Client: One glutamate on my target, a HEPN domain-containing protein from the TACK group, takes hydrogen bonds from the antibody's heavy chain and lies against its aromatic rings. What does the site around it favor in an Fv?

Target: MLDYNEFDRWFKSAKLTLESAKHDVSGGFYNWACFKSQQAAEFAVKAYFYGIGQPKTGHTISSLLNLLNAPQDLIDKAKYLDKLYVPTRYPDVWEEETPAYYYTKKEAEEAIKYAEEIIKYVEELWRMLSQKEKEREER

Starting Fv: VH: DVQLQESGPGLVKPSQSLSLTCSVTGYSISSGVNWNWIRQFPGNKLEWMGYIFLPDNTYYNPSLKNRVSITRDTSKNQFFLKLNSVTAEDTARYYCTRRGPPTMYWGQGTLVTVSA VL: DIVMTQSQKFMSTSVGDRVSITCKASQNVYKMVAWYQQKPGQSPKLLIYSASNRYTGVPDRFTGSGSGTDFTLTINNMKSEDLADYFCQQLADPPLTFGAGTKLELK

Predicted structure:
């Protein structure tokens, strides 16, 4: 039995987080855009697991996508995002300031692109699963 | 302490490839920071060549017209520059750098001369 | 490409003077500018990061200011050891371009 409400809660959060990341790019907050891109993709993949009643923990998007047998190229993009999570967990690497000024626009834009691809993948996967459930119920 | 050391041949013939190694100590190159190559020409002009970011994403200066590649070997904590089809205009001092707190850590630099 | 322009290639100065070196970016780079000092035979050395933050060990007489497109490195009470080349670099968007440099010379 699919939990459409749990999927929608998490998936909606993923999309809103990604929109916030895009806003950060326009303001020059590239580290925040990178971090929020990682968070958006994580929330999207977790939305699928919550939707099937099998919640998962952890922050490693590539591991979660591997459990879904995602294409290797998408798993590699998730590994890029996984590495963006780490810098916000090492404040002693940043001597005086927020890490906002240590990331480039190119890095932020690529993070957003990869998060969009992961979100689209999860959306399609969920759509296909929901269609199968609807067809089974109609029989 | 982070330390970077360039190594490689100091003399390269025209039309060949220039290959350099940056050996890093005091920090893992598996981090999310970027690892750059920068060169300084006779006359002191500085040119950023490119960087590598994980999981091997690279960004290159368009001025190098796809002649450049940057790769890494995390097991050796090293990253590499390859510059193809060199000419005398590629004669420069080559630096490897790490962007991180506070901004850039620089290697000592290695002189590469392109000459017949 | 973001162009970093240091309009003065040479600046003549005297010990004790206040010296201001400028750098102009062709686009908004926020505060993502670094300043470097380079003496003959040495690699560039970081002075200022994030436009205004002094790197560890850099004397108080060096200050950085600016944001957006206009940046200044100021040396108060110039000393003979400050005679060097000075470069700015933008770190906002690749290519991570440098200014052409400003050489400080004695009058």
């Amino acid at each position: 039995m699919l939990d459409y409400n749990e999927f929608d809660r998490w998936f909606k959060s993923a999309k809103l987080t990604l929109e916030s990341a895009k806003h950060d790019v326009s303001g020059g907050f590239y580290n925040w855009a990178c971090f929020k891109s990682q968070q958006a993709a994580e929330f999207a993949v977790k939305a699928y697991f919550y939707g099937i009643g099998q919640p998962k923990t952890g922050h490693t998007i590539s591991s979660l996508l591997n459990l879904l047998n995602a294409p290797q190229d998408l798993i590699d993009k998730a590994k890029y995002l996984d590495k963006l999570y780490v810098p916000t967990r090492y404040p002693d690497v940043w001597e005086e300031e927020t890490p906002a000024y240590y990331y480039t626009k190119k890095e932020a834009e690529e993070a957003i692109k990869y998060a969009e691809e992961i979100i689209k993948y999860v959306e399609e996967l969920w759509r296909m699963l929901s269609q199968k459930e609807k067809e089974r119920e109609e029989r | 302490d982070v330390q970077l050391q360039e190594s490689g041949p100091g003399l390269v013939k025209p039309s060949q490839s220039l290959s350099l190694t940056c050996s890093v100590t005091g920090y893992s190159i598996s981090s999310g920071v970027n690892w750059n190559w920068i060169r300084q020409f006779p006359g002191n002009k500085l040119e950023w060549m490119g960087y590598i970011f994980l999981p091997d994403n690279t960004y290159y200066n368009p001025s190098l017209k796809n002649r450049v590649s940057i790769t890494r070997d995390t097991s050796k904590n090293q990253f590499f520059l390859k510059l193809n089809s060199v000419t005398a205009e590629d004669t420069a001092r080559y630096y490897c750098t790490r962007r991180g707190p506070p901004t850039m850590y620089w290697g000592q630099g290695t002189l590469v001369t392109v000459s017949a | 490409d973001i162009v970093m322009t240091q309009s003065q290639k040479f600046m003549s100065t005297s010990v004790g003077d206040r010296v201001s070196i400028t750098c102009k970016a062709s686009q908004n780079v926020y505060k993502m500018v670094a300043w470097y000092q380079q003496k003959p035979g040495q690699s560039p050395k970081l002075l200022i990061y994030s436009a205004s933050n002094r790197y560890t060990g850099v004397p108080d007489r060096f200050t950085g200011s600016g944001s957006g497109t206009d940046f200044t490195l100021t040396i108060n009470n110039m000393k003979s050891e400050d005679l060097a080349d000075y470069f700015c670099q933008q770190l906002a968007d690749p290519p991570l371009t440098f200014g052409a440099g400003t050489k400080l010379e004695l009058k």

Consultant: That glutamate is target E107, numbering each chain sequentially rather than by an antibody scheme. Every structure and every effect on binding here is a computer prediction, not a measurement.

Client: Take light-chain M to A at position 32, in CDR-L1. The methionine rests against target Y30 and Y101.

Consultant: That design ranks far worse than the start, and no reliable binding pose emerges. Alanine is probably too short to fill the space beside those rings.

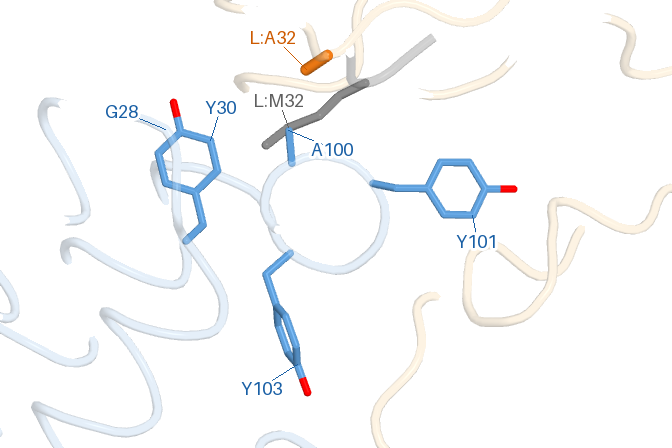
Light-chain M to A at position 32, with the old side chain gray, the new one orange, and target residues including Y30 and Y101 blue. Here and below, any dashes link polar atoms that lie close in one sampled model; the discussion ignores those that don't recur across predictions.

Client: What about heavy-chain R to Y at position 99? This CDR-H3 arginine hydrogen-bonds to the backbone of target Y101 and touches target Y102.

Consultant: It ranks far worse, leaving the antibody's placement uncertain. A rigid tyrosine likely cannot reach that backbone as a long, flexible arginine does.

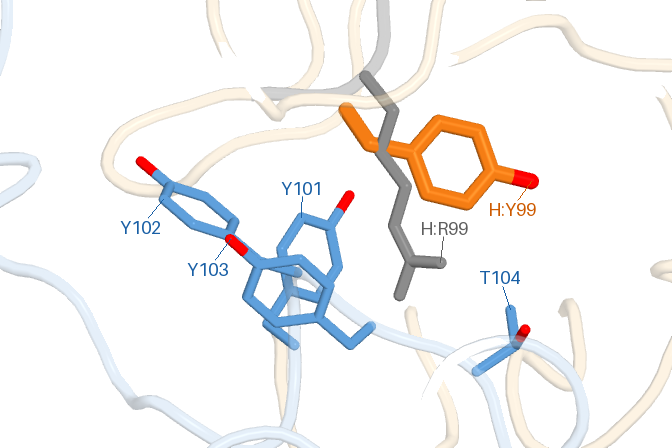
Heavy-chain R to Y at position 99, with target Y101 and Y102.

Client: Light-chain L96, in CDR-L3, only grazes target T104. How does L to S at position 96 fare?

Consultant: Far worse than the start, with no dependable pose. So faint a contact hardly explains that, but the leucine may support the loop or the pairing of the antibody's chains.

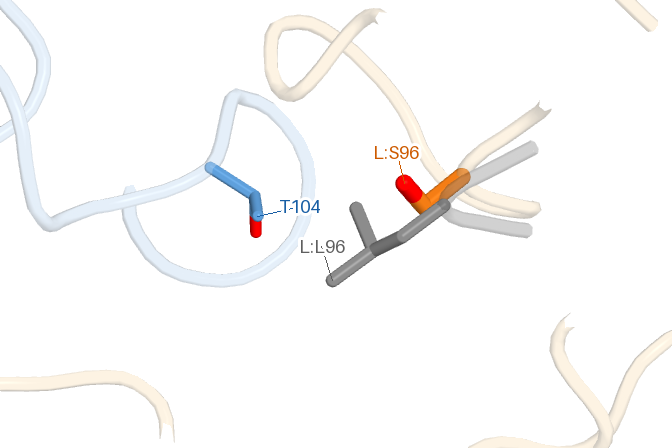
Light-chain L to S at position 96, with target T104.

Client: In the same loop, light-chain D93 lies against target K105. What does D to Y at position 93 do?

Consultant: The design ranks far worse and cannot be docked with confidence. An acid plausibly suits the neighboring target lysines, K105 and K106, better than a bulky neutral ring.

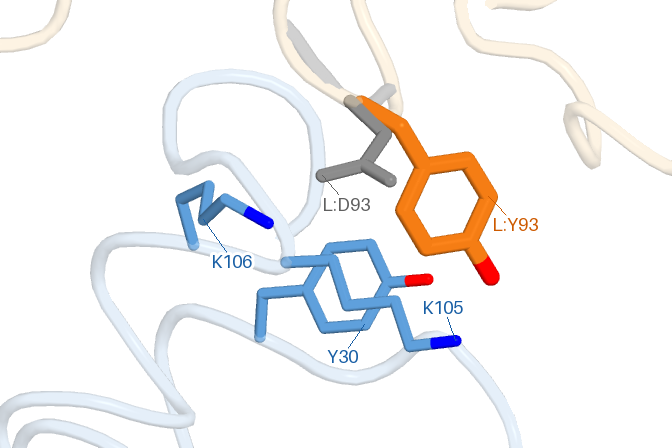
Light-chain D to Y at position 93, laid onto the earlier design's pose, with target K105 and K106.

Client: And light-chain Y to F at position 30? That CDR-L1 ring covers target G27 and G28.

Consultant: It ranks about the same, so the start remains the best design so far. Phenylalanine covers both glycines too, suggesting the hydroxyl is dispensable. Heavy-chain F53 loses touch with target Y103, and light-chain K31 with target Y101, at no evident cost.

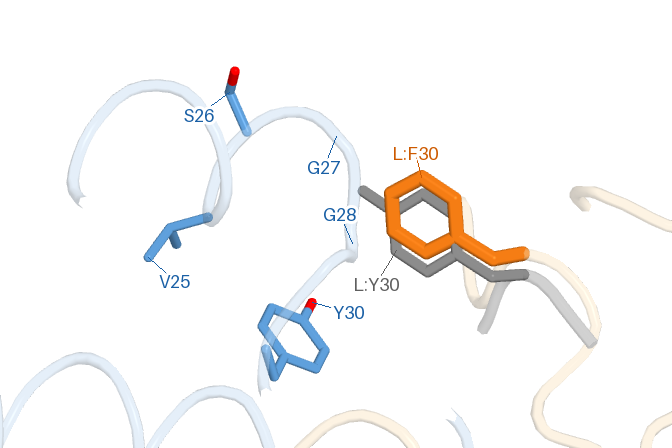
Light-chain Y to F at position 30, with target G27 and G28.

Client: Consider heavy-chain Y to E at position 27, where the CDR-H1 tyrosine has no consistent contact with the target.

Consultant: This replacement ranks far worse, and the pose becomes unreliable. The contacts offer no explanation. An aromatic residue here often braces the loop, which a charged one might fail to do.

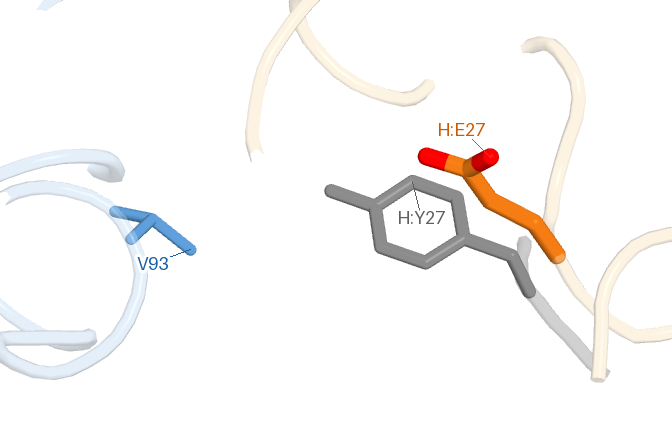
Heavy-chain Y to E at position 27, with target V93.

Client: Heavy-chain L54, in CDR-H2, leans on target K83. What comes of L to V at position 54?

Consultant: It ranks better and is carried forward as the best design so far. Valine still leans on target K83, so the reason is not obvious. Its compact, branched side chain may fit the lysine's hydrocarbon stem more neatly or steady the loop.

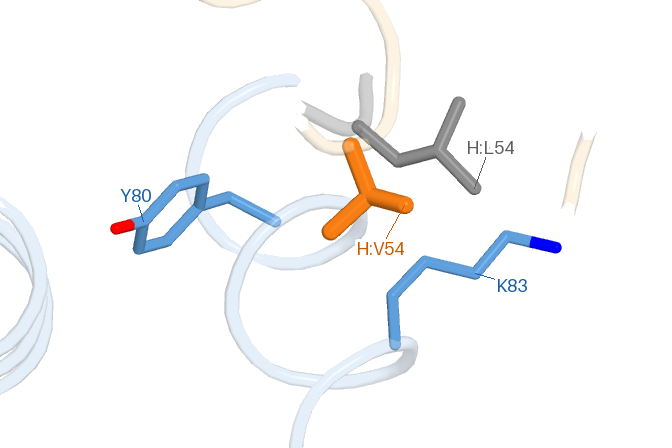
Heavy-chain L to V at position 54, with target Y80 and K83.

Client: In that design, heavy-chain Y59 of CDR-H2 lies along target K106, E107 and E110, hydrogen-bonding to E110. How about Y to K at position 59?

Consultant: Against the best design so far it ranks far worse, with no trustworthy pose. Lysine could complement the glutamates, but charge apparently cannot substitute for a broad ring tipped with a hydroxyl.

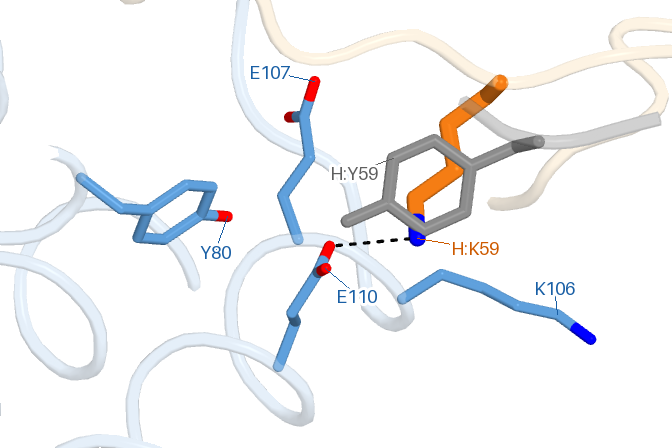
Heavy-chain Y to K at position 59, with target K106, E107 and E110.

Client: And heavy-chain Y to L at position 59, facing the same stretch of target helix?

Consultant: Leucine also ranks far worse and leaves the pose in doubt. Hydrophobic bulk alone seems insufficient, though neither replacement separates the value of the ring from that of its hydrogen bond.

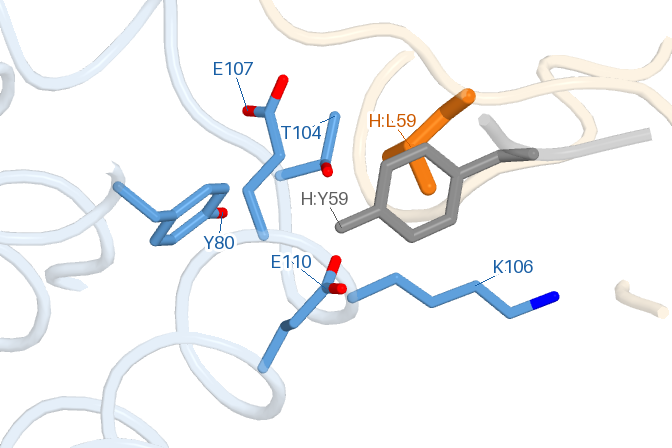
Heavy-chain Y to L at position 59, with target K106, E107 and E110.

Client: Light-chain Y30 now hydrogen-bonds to the backbone of target S26, besides covering the glycines. What of Y to Q at position 30?

Consultant: The ranking is essentially unchanged, and tyrosine stays. Glutamine touches only target G28. Taken with the phenylalanine result, this suggests a tolerant position.

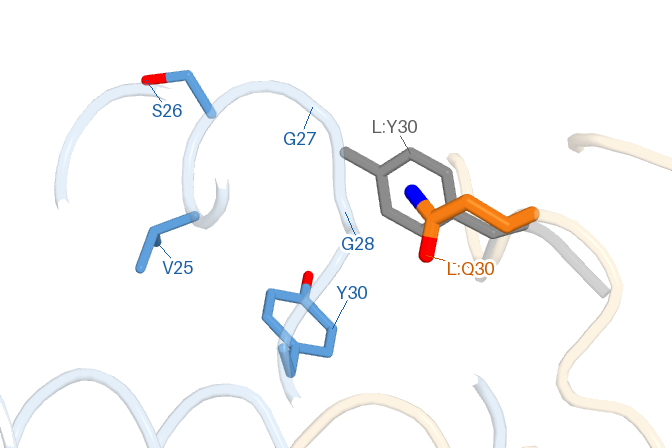
Light-chain Y to Q at position 30, with target S26, G27 and G28.

Client: What happens with light-chain A to D at position 92? This CDR-L3 alanine shares a backbone-to-backbone hydrogen bond with target K105.

Consultant: That ranks better, so it joins heavy-chain V54 in the best design so far. Aspartate keeps the backbone bond while touching and hydrogen-bonding to target Y30. Light-chain Y49 and L91 also meet target Y101, as light-chain K31 leaves it. The gain plausibly comes from giving the target tyrosine a polar partner, although the shifted packing may contribute.

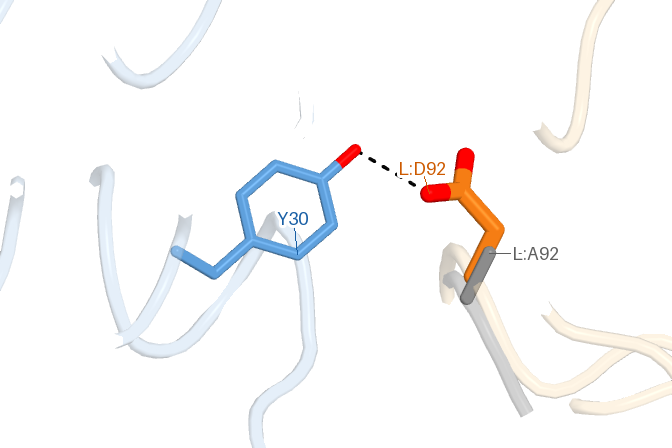
Light-chain A to D at position 92, with target Y30.

Client: Heavy-chain M104, in CDR-H3, makes no lasting target contact. Where does M to D at position 104 land?

Consultant: It ranks far worse, without a convincing pose. Target contacts do not account for this. Perhaps a charge disrupts hydrophobic packing at the loop's base.

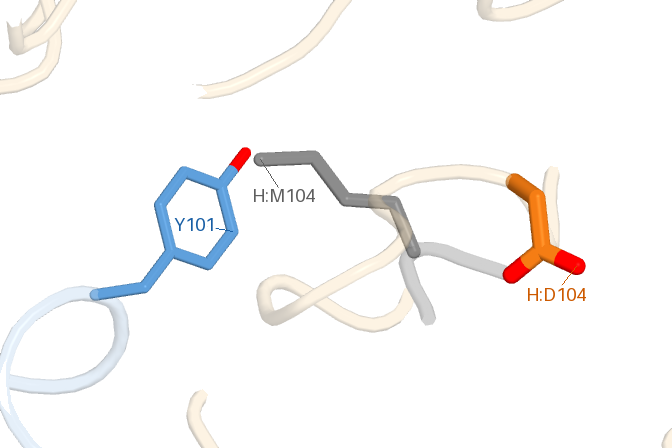
Heavy-chain M to D at position 104, with target Y101.

Client: Take heavy-chain F to L at position 53. This CDR-H2 ring nestles among target Y80, L84, Y103 and E107.

Consultant: The design ranks far worse. Leucine retains target Y80 and E107 but misses L84 and Y103, so the pocket probably needs the ring's reach. The salt bridge between light-chain D93 and target K106 also disappears.

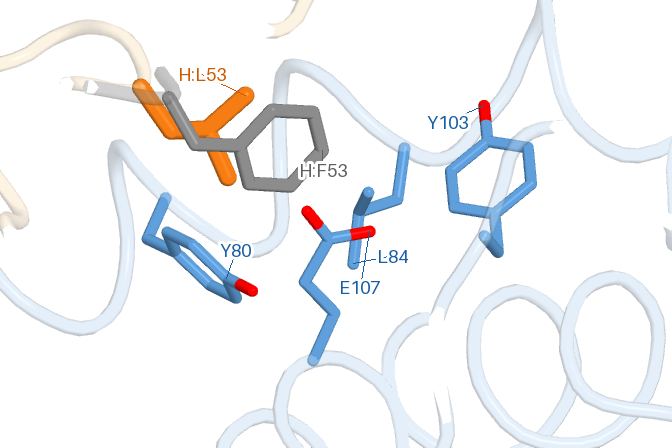
Heavy-chain F to L at position 53, with target Y80, L84, Y103 and E107.

Client: Light-chain P94, in CDR-L3, sits against target T104 and K106. How does P to V at position 94 compare?

Consultant: It ranks about level, and proline is kept. Valine touches only target K106, and light-chain D93 again loses its salt bridge. That suggests the bridge alone is not decisive.

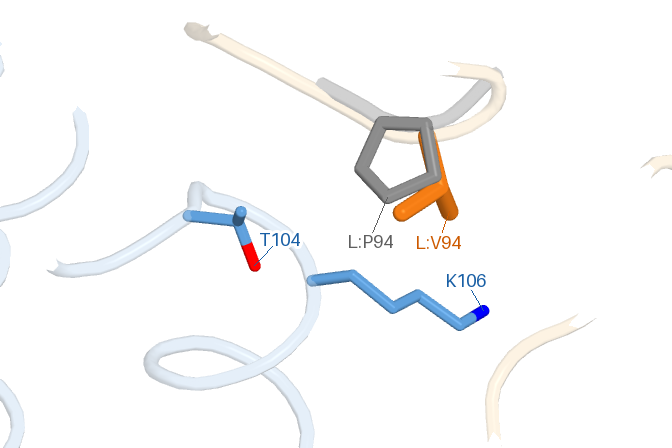
Light-chain P to V at position 94, with target T104 and K106.

Client: What about heavy-chain D to G at position 56? That CDR-H2 aspartate has no regular partner on the target.

Consultant: It ranks worse. Glycine has no partner either, so the contacts leave this unexplained. Extra flexibility may loosen a loop that supplies much of the interface.

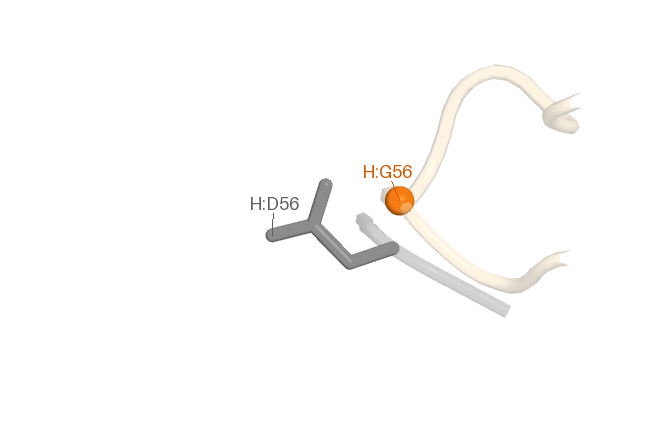
Heavy-chain D to G at position 56, with no target residue near enough to draw.

Client: Heavy-chain Y51, also in CDR-H2, touches and hydrogen-bonds to target T104 and E107. What does Y to W at position 51 give?

Consultant: A design that ranks far worse. Tryptophan touches both residues but hydrogen-bonds to neither. Heavy-chain F53 and Y59 lose contact with target E107, and heavy-chain N57 loses its bond to target E110. New bonds from the heavy-chain S30 backbone to target K83 and from light-chain Y49 to target E97 do not compensate. The larger ring likely displaces its neighbors while giving up a useful hydroxyl.

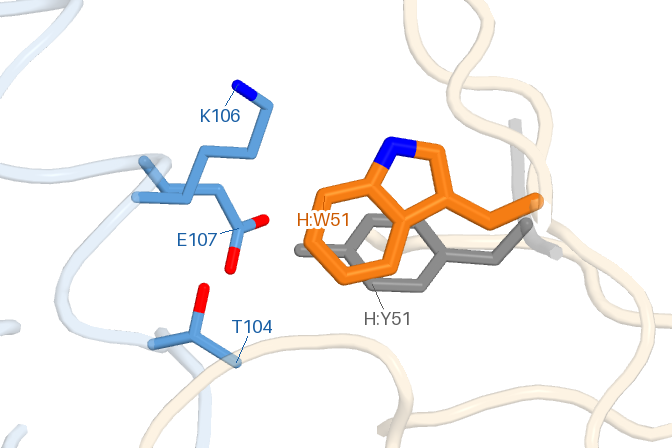
Heavy-chain Y to W at position 51, with target T104, K106 and E107.

Client: Which design is best overall?

Consultant: The one combining heavy-chain L to V at position 54 with light-chain A to D at position 92. It ranks far better than the start, though confidence in its predicted interface is only moderate.

Its sequence: VH: DVQLQESGPGLVKPSQSLSLTCSVTGYSISSGVNWNWIRQFPGNKLEWMGYIFVPDNTYYNPSLKNRVSITRDTSKNQFFLKLNSVTAEDTARYYCTRRGPPTMYWGQGTLVTVSA VL: DIVMTQSQKFMSTSVGDRVSITCKASQNVYKMVAWYQQKPGQSPKLLIYSASNRYTGVPDRFTGSGSGTDFTLTINNMKSEDLADYFCQQLDDPPLTFGAGTKLELK

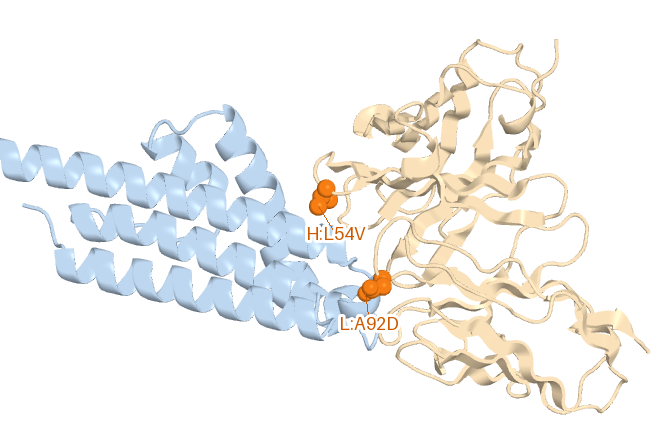
The whole final complex, with the target pale blue, the binder pale orange, and side chains that differ from the start as orange spheres.

Client: So what does this target want from a binder?

Consultant: The predictions favor heavy-chain aromatics around target E107: tyrosines at 51 and 59 for packing and hydrogen bonds, and phenylalanine at 53 for reach, with a compact valine at 54. Heavy-chain N34 and N57 add modelled hydrogen bonds, though neither is varied here.

Near target Y101, they favor the long side chains of heavy-chain R99 and light-chain M32. Beside target Y30, K105 and K106, they favor aspartates at light-chain 92 and 93. Light-chain 30 and 94 appear more forgiving.

They argue against shrinking the packing residues, enlarging heavy-chain Y51, or putting tyrosine at heavy-chain 99 or light-chain 93. They also favor keeping heavy-chain Y27, D56 and M104 and light-chain L96, which touch the target little or not at all but may hold the binding loops in shape.